The target is the phosphocarrier protein HPr.

Target sequence: MIETTVTIREKVGLHARPAADLVQLAAKLPCRITVEAGGKKADAKSILQVMALGIKFGQDLTVRADGEGEAAALEQIVALLGAEQ

Starting binder sequence: SDEDLRTVINALEQFVDLDFPPGSVEEVRREIRRVRREVGEMTLDEFEREMLRIIRMLRRIAEREGDRELVRKVEAQERVIRQMIREAREARAQ

In silico complex, binder last:
């Protein structure tokens, strides 16, 4: 299990389009992906849970990958979040 | 619970605020407010019908303006809304 933190720099926060991209990527990965912000946790494979985080500009998003291919999975998610900012 | 459905409503409202000029969507905003007031009294099937109806209103506005990119954004938002409702339905079935 590994984790890292990404600061959300998009002015509108993590809104539906980038959230859907995150969820779509996470769904293809073989490990458990969890995201956390503001004391709330979400399964990154659930669009409902990710949207419920209500992530805003400047918030830190902790991404955790646990299982098969966790290092590669975390790298891909971090790259996606960075590209969408 | 109603929290899941309110999350869906919030997502749609954020999309409207982000992508549509304020004057173009007054009727849509009234419908969003109505659904938010009434969501506690709706079945999930009723809620889904209302959300998709509002999405169709947005599509018509985008098509009328000839804004192909906005039409694509509405179609993408519809997919997100349907996925969120599907998840809410699955959660209630357990």
């Amino acid at each position: 299990m590994i984790e890292t933190t990404v600061t959300i720099r998009e002015k509108v926060g993590l809104h539906a389009r980038p959230a859907a991209d995150l969820v779509q990527l996470a769904a293809k990965l073989p490990c458990r992906i969890t995201v956390e912000a503001g004391g709330k946790k979400a399964d990154a494979k659930s669009i409902l849970q990710v949207m419920a985080l209500g992530i805003k500009f400047g918030q830190d998003l902790t991404v955790r990958a646990d299982g098969e291919g966790e290092a590669a999975a975390l790298e891909q998610i971090v790259a996606l979040l960075g590209a969408e900012q | 619970s109603d929290e899941d459905l309110r999350t869906v409503i919030n997502a749609l409202e954020q999309f409207v605020d982000l992508d549509f000029p304020p004057g173009s969507v007054e009727e849509v905003r009234r419908e969003i407010r109505r659904v938010r007031r009434e969501v506690g009294e709706m079945t999930l099937d009723e809620f889904e019908r209302e959300m998709l109806r509002i999405i169709r209103m947005l599509r018509r506005i985008a098509e009328r303006e000839g804004d192909r990119e906005l039409v694509r954004k509405v179609e993408a938002q519809e997919r997100v809304i349907r996925q969120m409702i599907r998840e809410a339905r699955e959660a209630r079935a357990q």

All structures and binding outcomes here are computed predictions, not measurements.

## Design 1: A76F

Q: Is the binder replacement A76F favourable or unfavourable for binding?

A: Favourable, by prediction. A76, in the binder's fourth helix, has no steady contact with HPr, whereas F76 rests against target R17 and A20. The ring probably covers surface that a methyl group cannot reach, outweighing a lost contact between binder V80 and target I47. This design becomes the template, the best so far, on which new replacements are made.

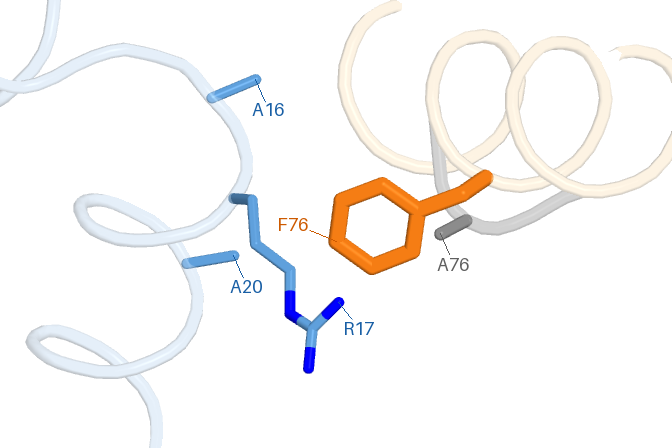
A76F beside target A16, R17 and A20, with the old side chain gray, the new one orange and target residues blue. Each close-up shows one of several predicted models, with close polar atoms joined by dashes; the description keeps to bonds found in a majority of the models.

## Design 2: E87L

Q: In which direction does E87L shift affinity for the target?

A: Downward; predicted affinity drops sharply. Binder E87, in helix 4, hydrogen-bonds to target S46 and the backbone of I47 and L48, and also packs against S46 and L48. Leucine's side chain cannot form those bonds, which may be why no reliable binding pose emerges. The template keeps E87.

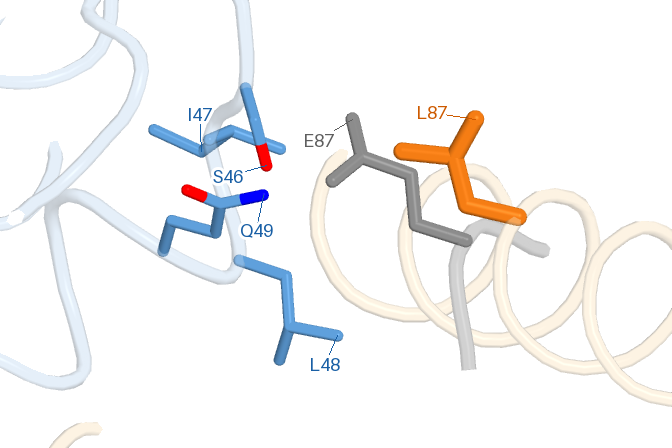
E87L laid onto the template's pose, with target S46, I47, L48 and Q49.

## Design 3: E87I

Q: Is this binder improved by E87I?

A: It appears not; modelled binding worsens greatly. Isoleucine branches differently from leucine but is equally unable to take over glutamate's hydrogen bonds, and the binder's placement is again uncertain. Offering a hydrophobic partner to target I47 and L48 seems no compensation, and E87 stays.

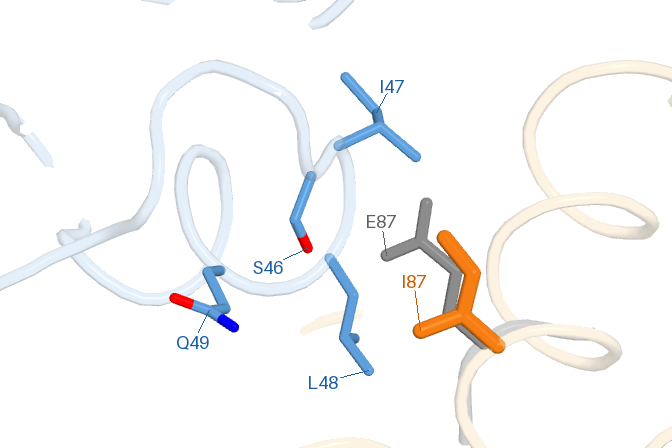
E87I laid onto the template's pose, with target S46, I47, L48 and Q49.

## Design 4: Q14N

Q: Can Q14N be regarded as beneficial for engaging the target?

A: No, it is predicted to be inconsequential. Binder Q14, in helix 1, hydrogen-bonds to the backbone of target V12 and lies against H15. Asparagine, one carbon shorter, holds neither contact, while binder F76 gains one with target A16. Either the glutamine contacts are worth little or the gain offsets them. The template retains Q14.

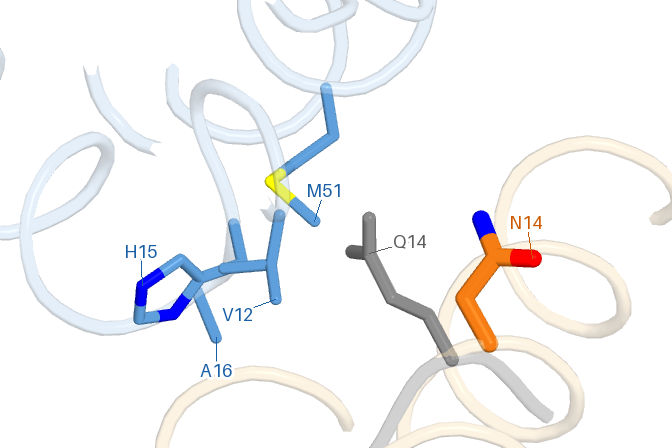
Q14N with target V12, H15, A16 and M51.

## Design 5: Q77I

Q: What is the effect of Q77I on binding?

A: Positive, as computed. At binder position 77, in helix 4, glutamine and isoleucine both merely graze target A16. Elsewhere, binder F76 gains contact with A16 while binder V80 loses it, and Q14 gives up its hydrogen bond to target V12 and its packing against H15. Isoleucine may help seat the neighbouring ring, but the contacts do not clearly explain the gain. I77 joins F76 in the template.

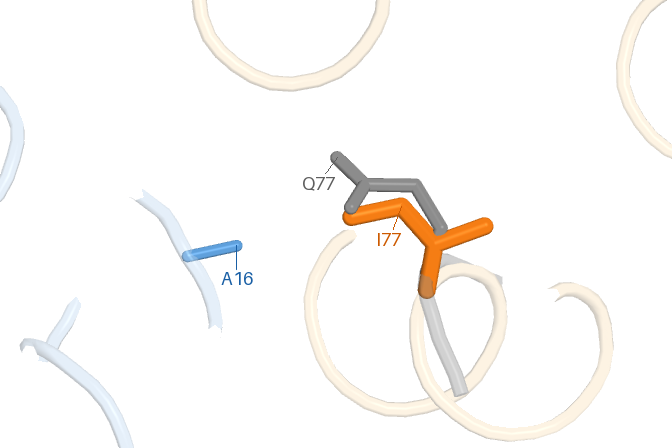
Q77I with target A16.

## Design 6: A88V

Q: True or false: the A88V variant binds less tightly than the template does.

A: False; predicted binding is roughly equal. Binder A88, in helix 4, only brushes target L48, and the larger valine packs against it. Binder D4, T7, M84 and E87 already meet that leucine, so another partner may add little. A88V is not carried forward.

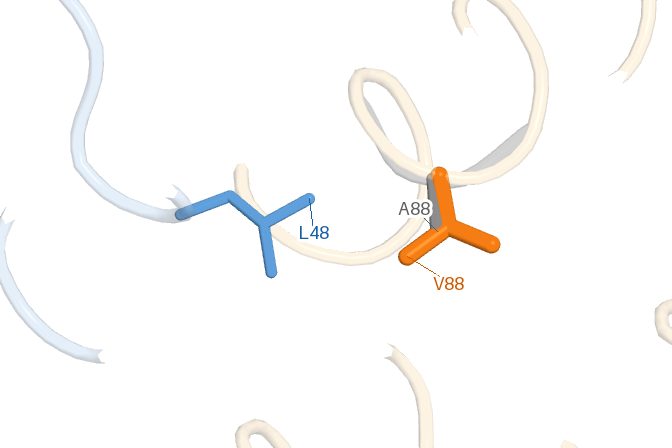
A88V with target L48.

## Design 7: E87K

Q: Would you call E87K favourable or unfavourable for binding?

A: Strongly unfavourable in the prediction, which yields no dependable pose. Glutamate can accept hydrogen bonds from target S46 and the backbone NH groups of I47 and L48, where a helix begins. Lysine is a positively charged donor, so it is probably mismatched here despite being polar. E87 remains.

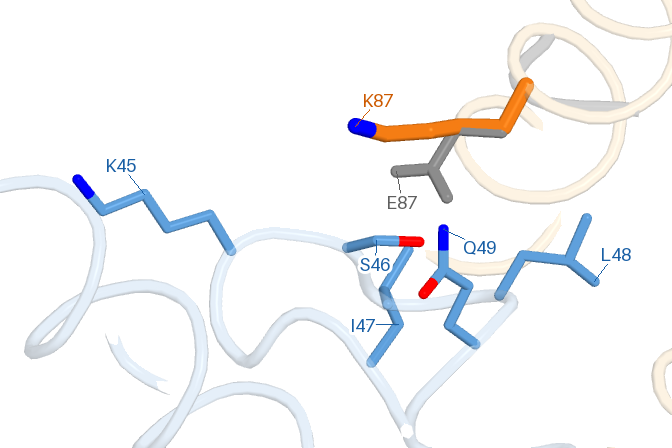
E87K laid onto the template's pose, with target K45, S46, I47, L48 and Q49.

## Design 8: L18G

Q: Which way does L18G move affinity?

A: Downward; affinity is expected to fall steeply. Binder L18, in helix 1, leans on target H15. Glycine makes no lasting contact, and the pose shifts. Losing the side chain probably removes a support, and glycine's flexibility may also loosen the helix. The template keeps L18.

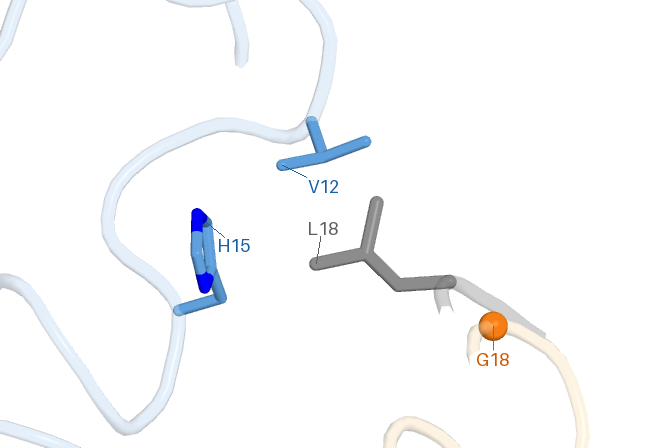
L18G with target V12 and H15.

## Design 9: F76A

Q: Does F76A improve the binder?

A: It appears not; predicted binding worsens. Returning to alanine removes the ring's contacts with target A16, R17 and A20, and a new contact between binder L18 and target V12 does not make up the difference. The ring seems to matter with I77 present too, and it stays.

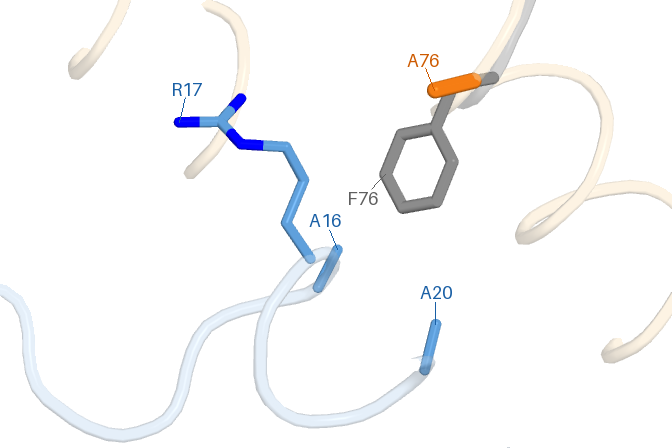
F76A with target A16, R17 and A20.

## Design 10: I77V

Q: Can I77V be counted as beneficial for engaging HPr?

A: No, it is computed to be highly detrimental. Binder I77 has only a glancing contact with target A16, and valine, one carbon smaller, has no steady one. So small a difference in contacts does not explain so large a loss. I77 is retained.

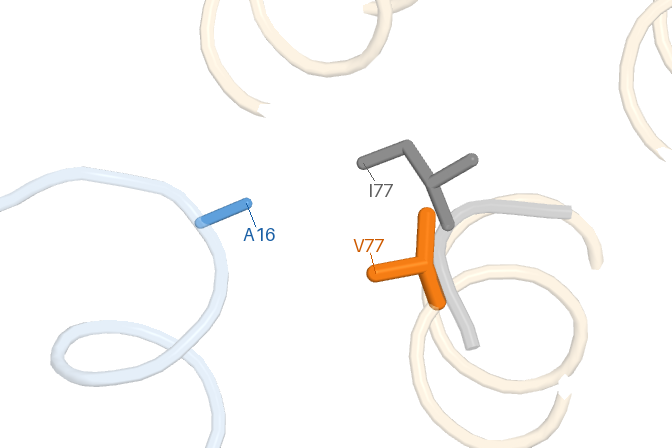
I77V with target A16.

## Design 11: L18I

Q: What verdict describes the effect of L18I on binding?

A: Negative, according to the prediction. Isoleucine preserves the contact with target H15 and adds one with V12, so the contacts alone do not account for the decline. Its branch close to the backbone may suit the binder's helix less well. L18 stays.

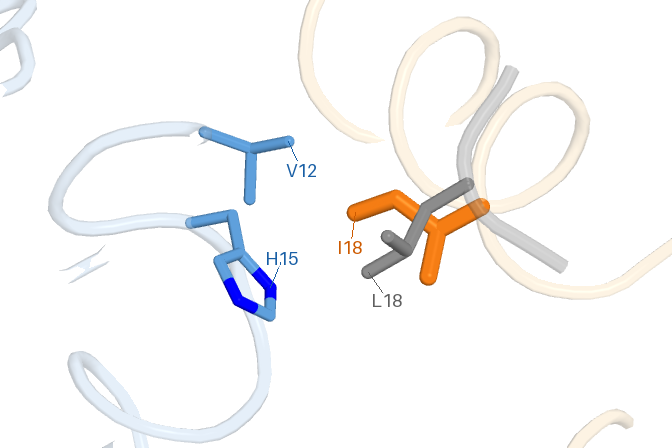
L18I with target V12 and H15.

## Design 12: F76Q

Q: True or false: the F76Q variant holds the target less tightly than the template does.

A: True; it is predicted to bind far less tightly. The binder adopts a different pose, with Q76 against target L48 instead of A16, R17 and A20. A flexible polar amide seems a poor substitute for the flat ring on that patch. The template is unchanged.

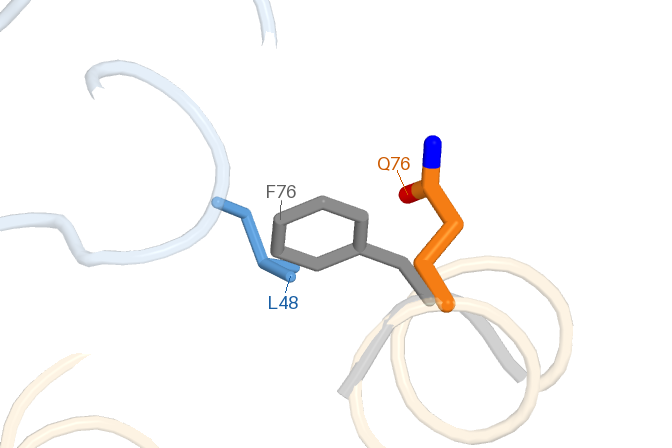
F76Q with target L48, the template binder laid onto the new pose.

## Design 13: F76L

Q: Is F76L a favourable or an unfavourable replacement?

A: Unfavourable, by a wide computed margin. Leucine keeps the contact with target R17 but loses A16 and A20. Binder Q14 regains its contacts with target V12 and H15, and binder L18 reaches V12, without rescuing the design. Hydrophobicity alone seems insufficient at position 76, which remains phenylalanine.

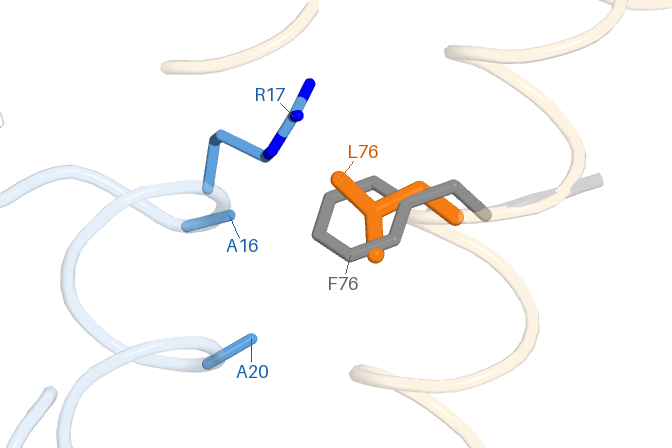
F76L with target A16, R17 and A20.

## Design 14: F76S

Q: In which direction would you expect F76S to shift affinity?

A: Downward; modelled affinity falls greatly, and the binder cannot be placed with confidence. Small, polar serine presumably cannot cover target A16, R17 and A20 as the ring does. Yet alanine also lacks the ring and costs less than serine, glutamine or leucine, an order the contacts leave unexplained. F76 is kept.

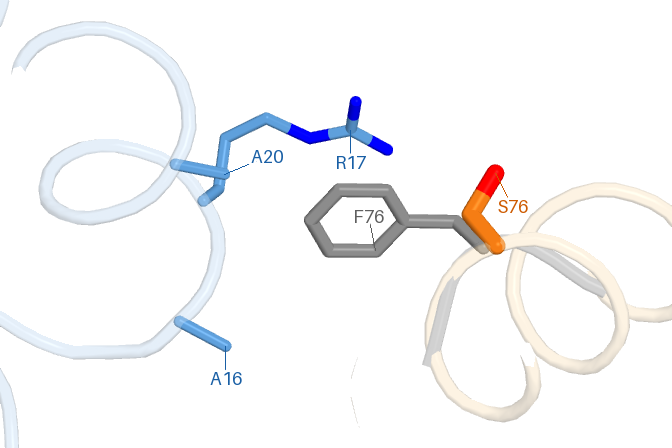
F76S laid onto the template's pose, with target A16, R17 and A20.

## Design 15: L18F

Q: Is the binder improved by L18F?

A: It appears not; predicted binding is much worse. Leucine fits against target H15, whereas phenylalanine gives no trustworthy pose. The ring may be too bulky here. Together with glycine and isoleucine, this suggests that both size and shape matter at position 18, which stays leucine.

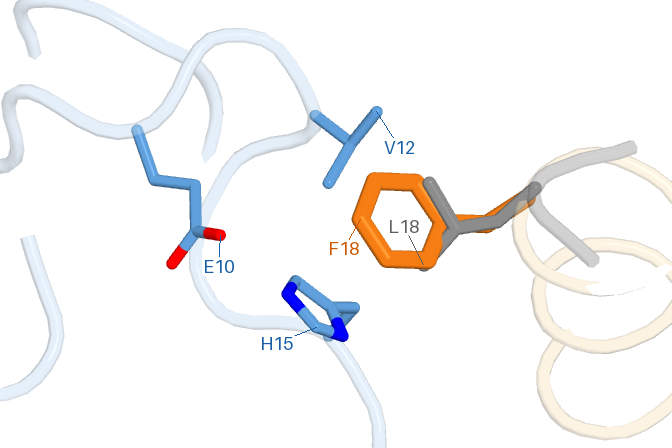
L18F laid onto the template's pose, with target E10, V12 and H15.

## Design 16: E87W

Q: Can E87W be considered beneficial for target engagement?

A: No, it is predicted to be severely detrimental, and no convincing complex emerges. Tryptophan is bulky and cannot reproduce the carboxylate's hydrogen bonds to target S46 and the I47 and L48 backbone. Leucine, isoleucine and lysine share that inability, making it the likely common cause. E87 is retained.

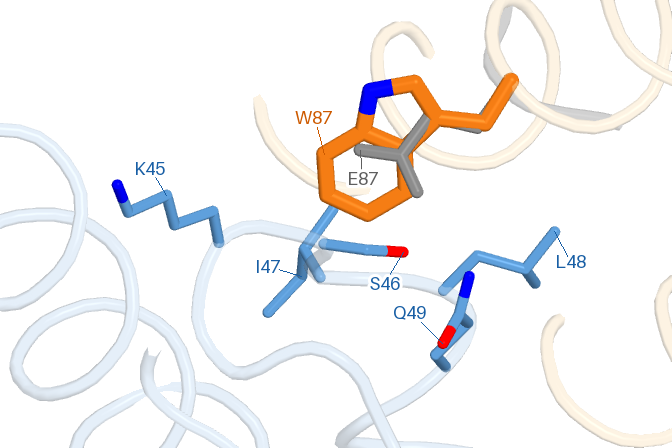
E87W laid onto the template's pose, with target K45, S46, I47, L48 and Q49.

## Design 17: Q14M

Q: What effect does Q14M have on binding?

A: Negative, and the predicted loss is large. In this template, binder Q14 only skims target V12, H15 and M51. Methionine settles against H15, and the pose shifts. Since polar asparagine is tolerated in an earlier template, the more hydrophobic side chain may be drawing the binder into a poorer arrangement. Q14 stays.

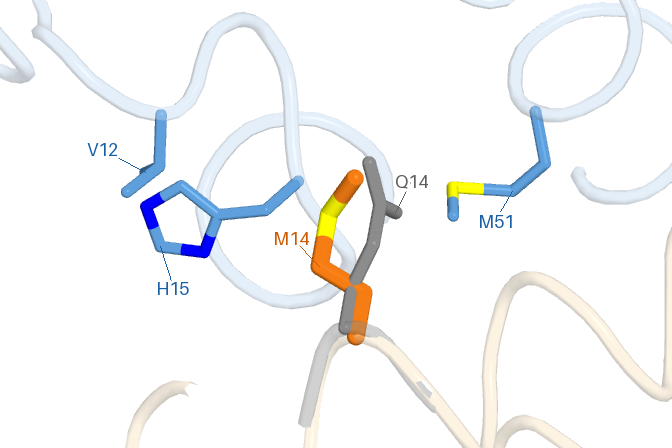
Q14M with target V12, H15 and M51.

## The final binder

The best overall is design 5, carrying A76F/Q77I. It has a confidently modelled interface and is predicted to bind far better than the starting binder.

Final sequence: SDEDLRTVINALEQFVDLDFPPGSVEEVRREIRRVRREVGEMTLDEFEREMLRIIRMLRRIAEREGDRELVRKVEFIERVIRQMIREAREARAQ

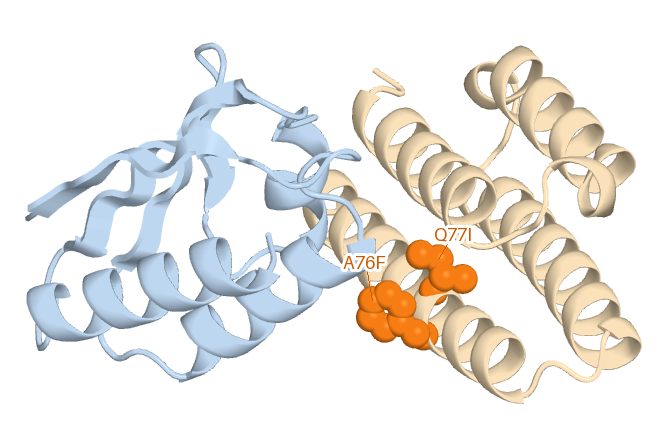
The whole final complex, with the target pale blue, the binder pale orange and the A76F/Q77I side chains as orange spheres.

## What HPr wants from a binder

The predictions favour glutamate at binder position 87, hydrogen-bonded to target S46 and the backbone of I47 and L48. Nearby, binder D4, T7, Q83 and M84 together cover the hydrophobic target residues I47, L48, M51 and A52, although no replacement tests those four positions. The predictions also favour phenylalanine at binder position 76, spanning target A16, R17 and A20, and leucine at 18, against target H15. Isoleucine is preferred to glutamine or valine at binder position 77, despite scant direct contact.

They argue against aliphatic, aromatic or positive side chains at 87, smaller or polar substitutes for the ring at 76, glycine, isoleucine or phenylalanine at 18, and methionine at 14, where a polar amide is acceptable. Extra contact alone does not ensure better predicted binding: A88V, L18I and Q14M each add packing, and none improves on the template.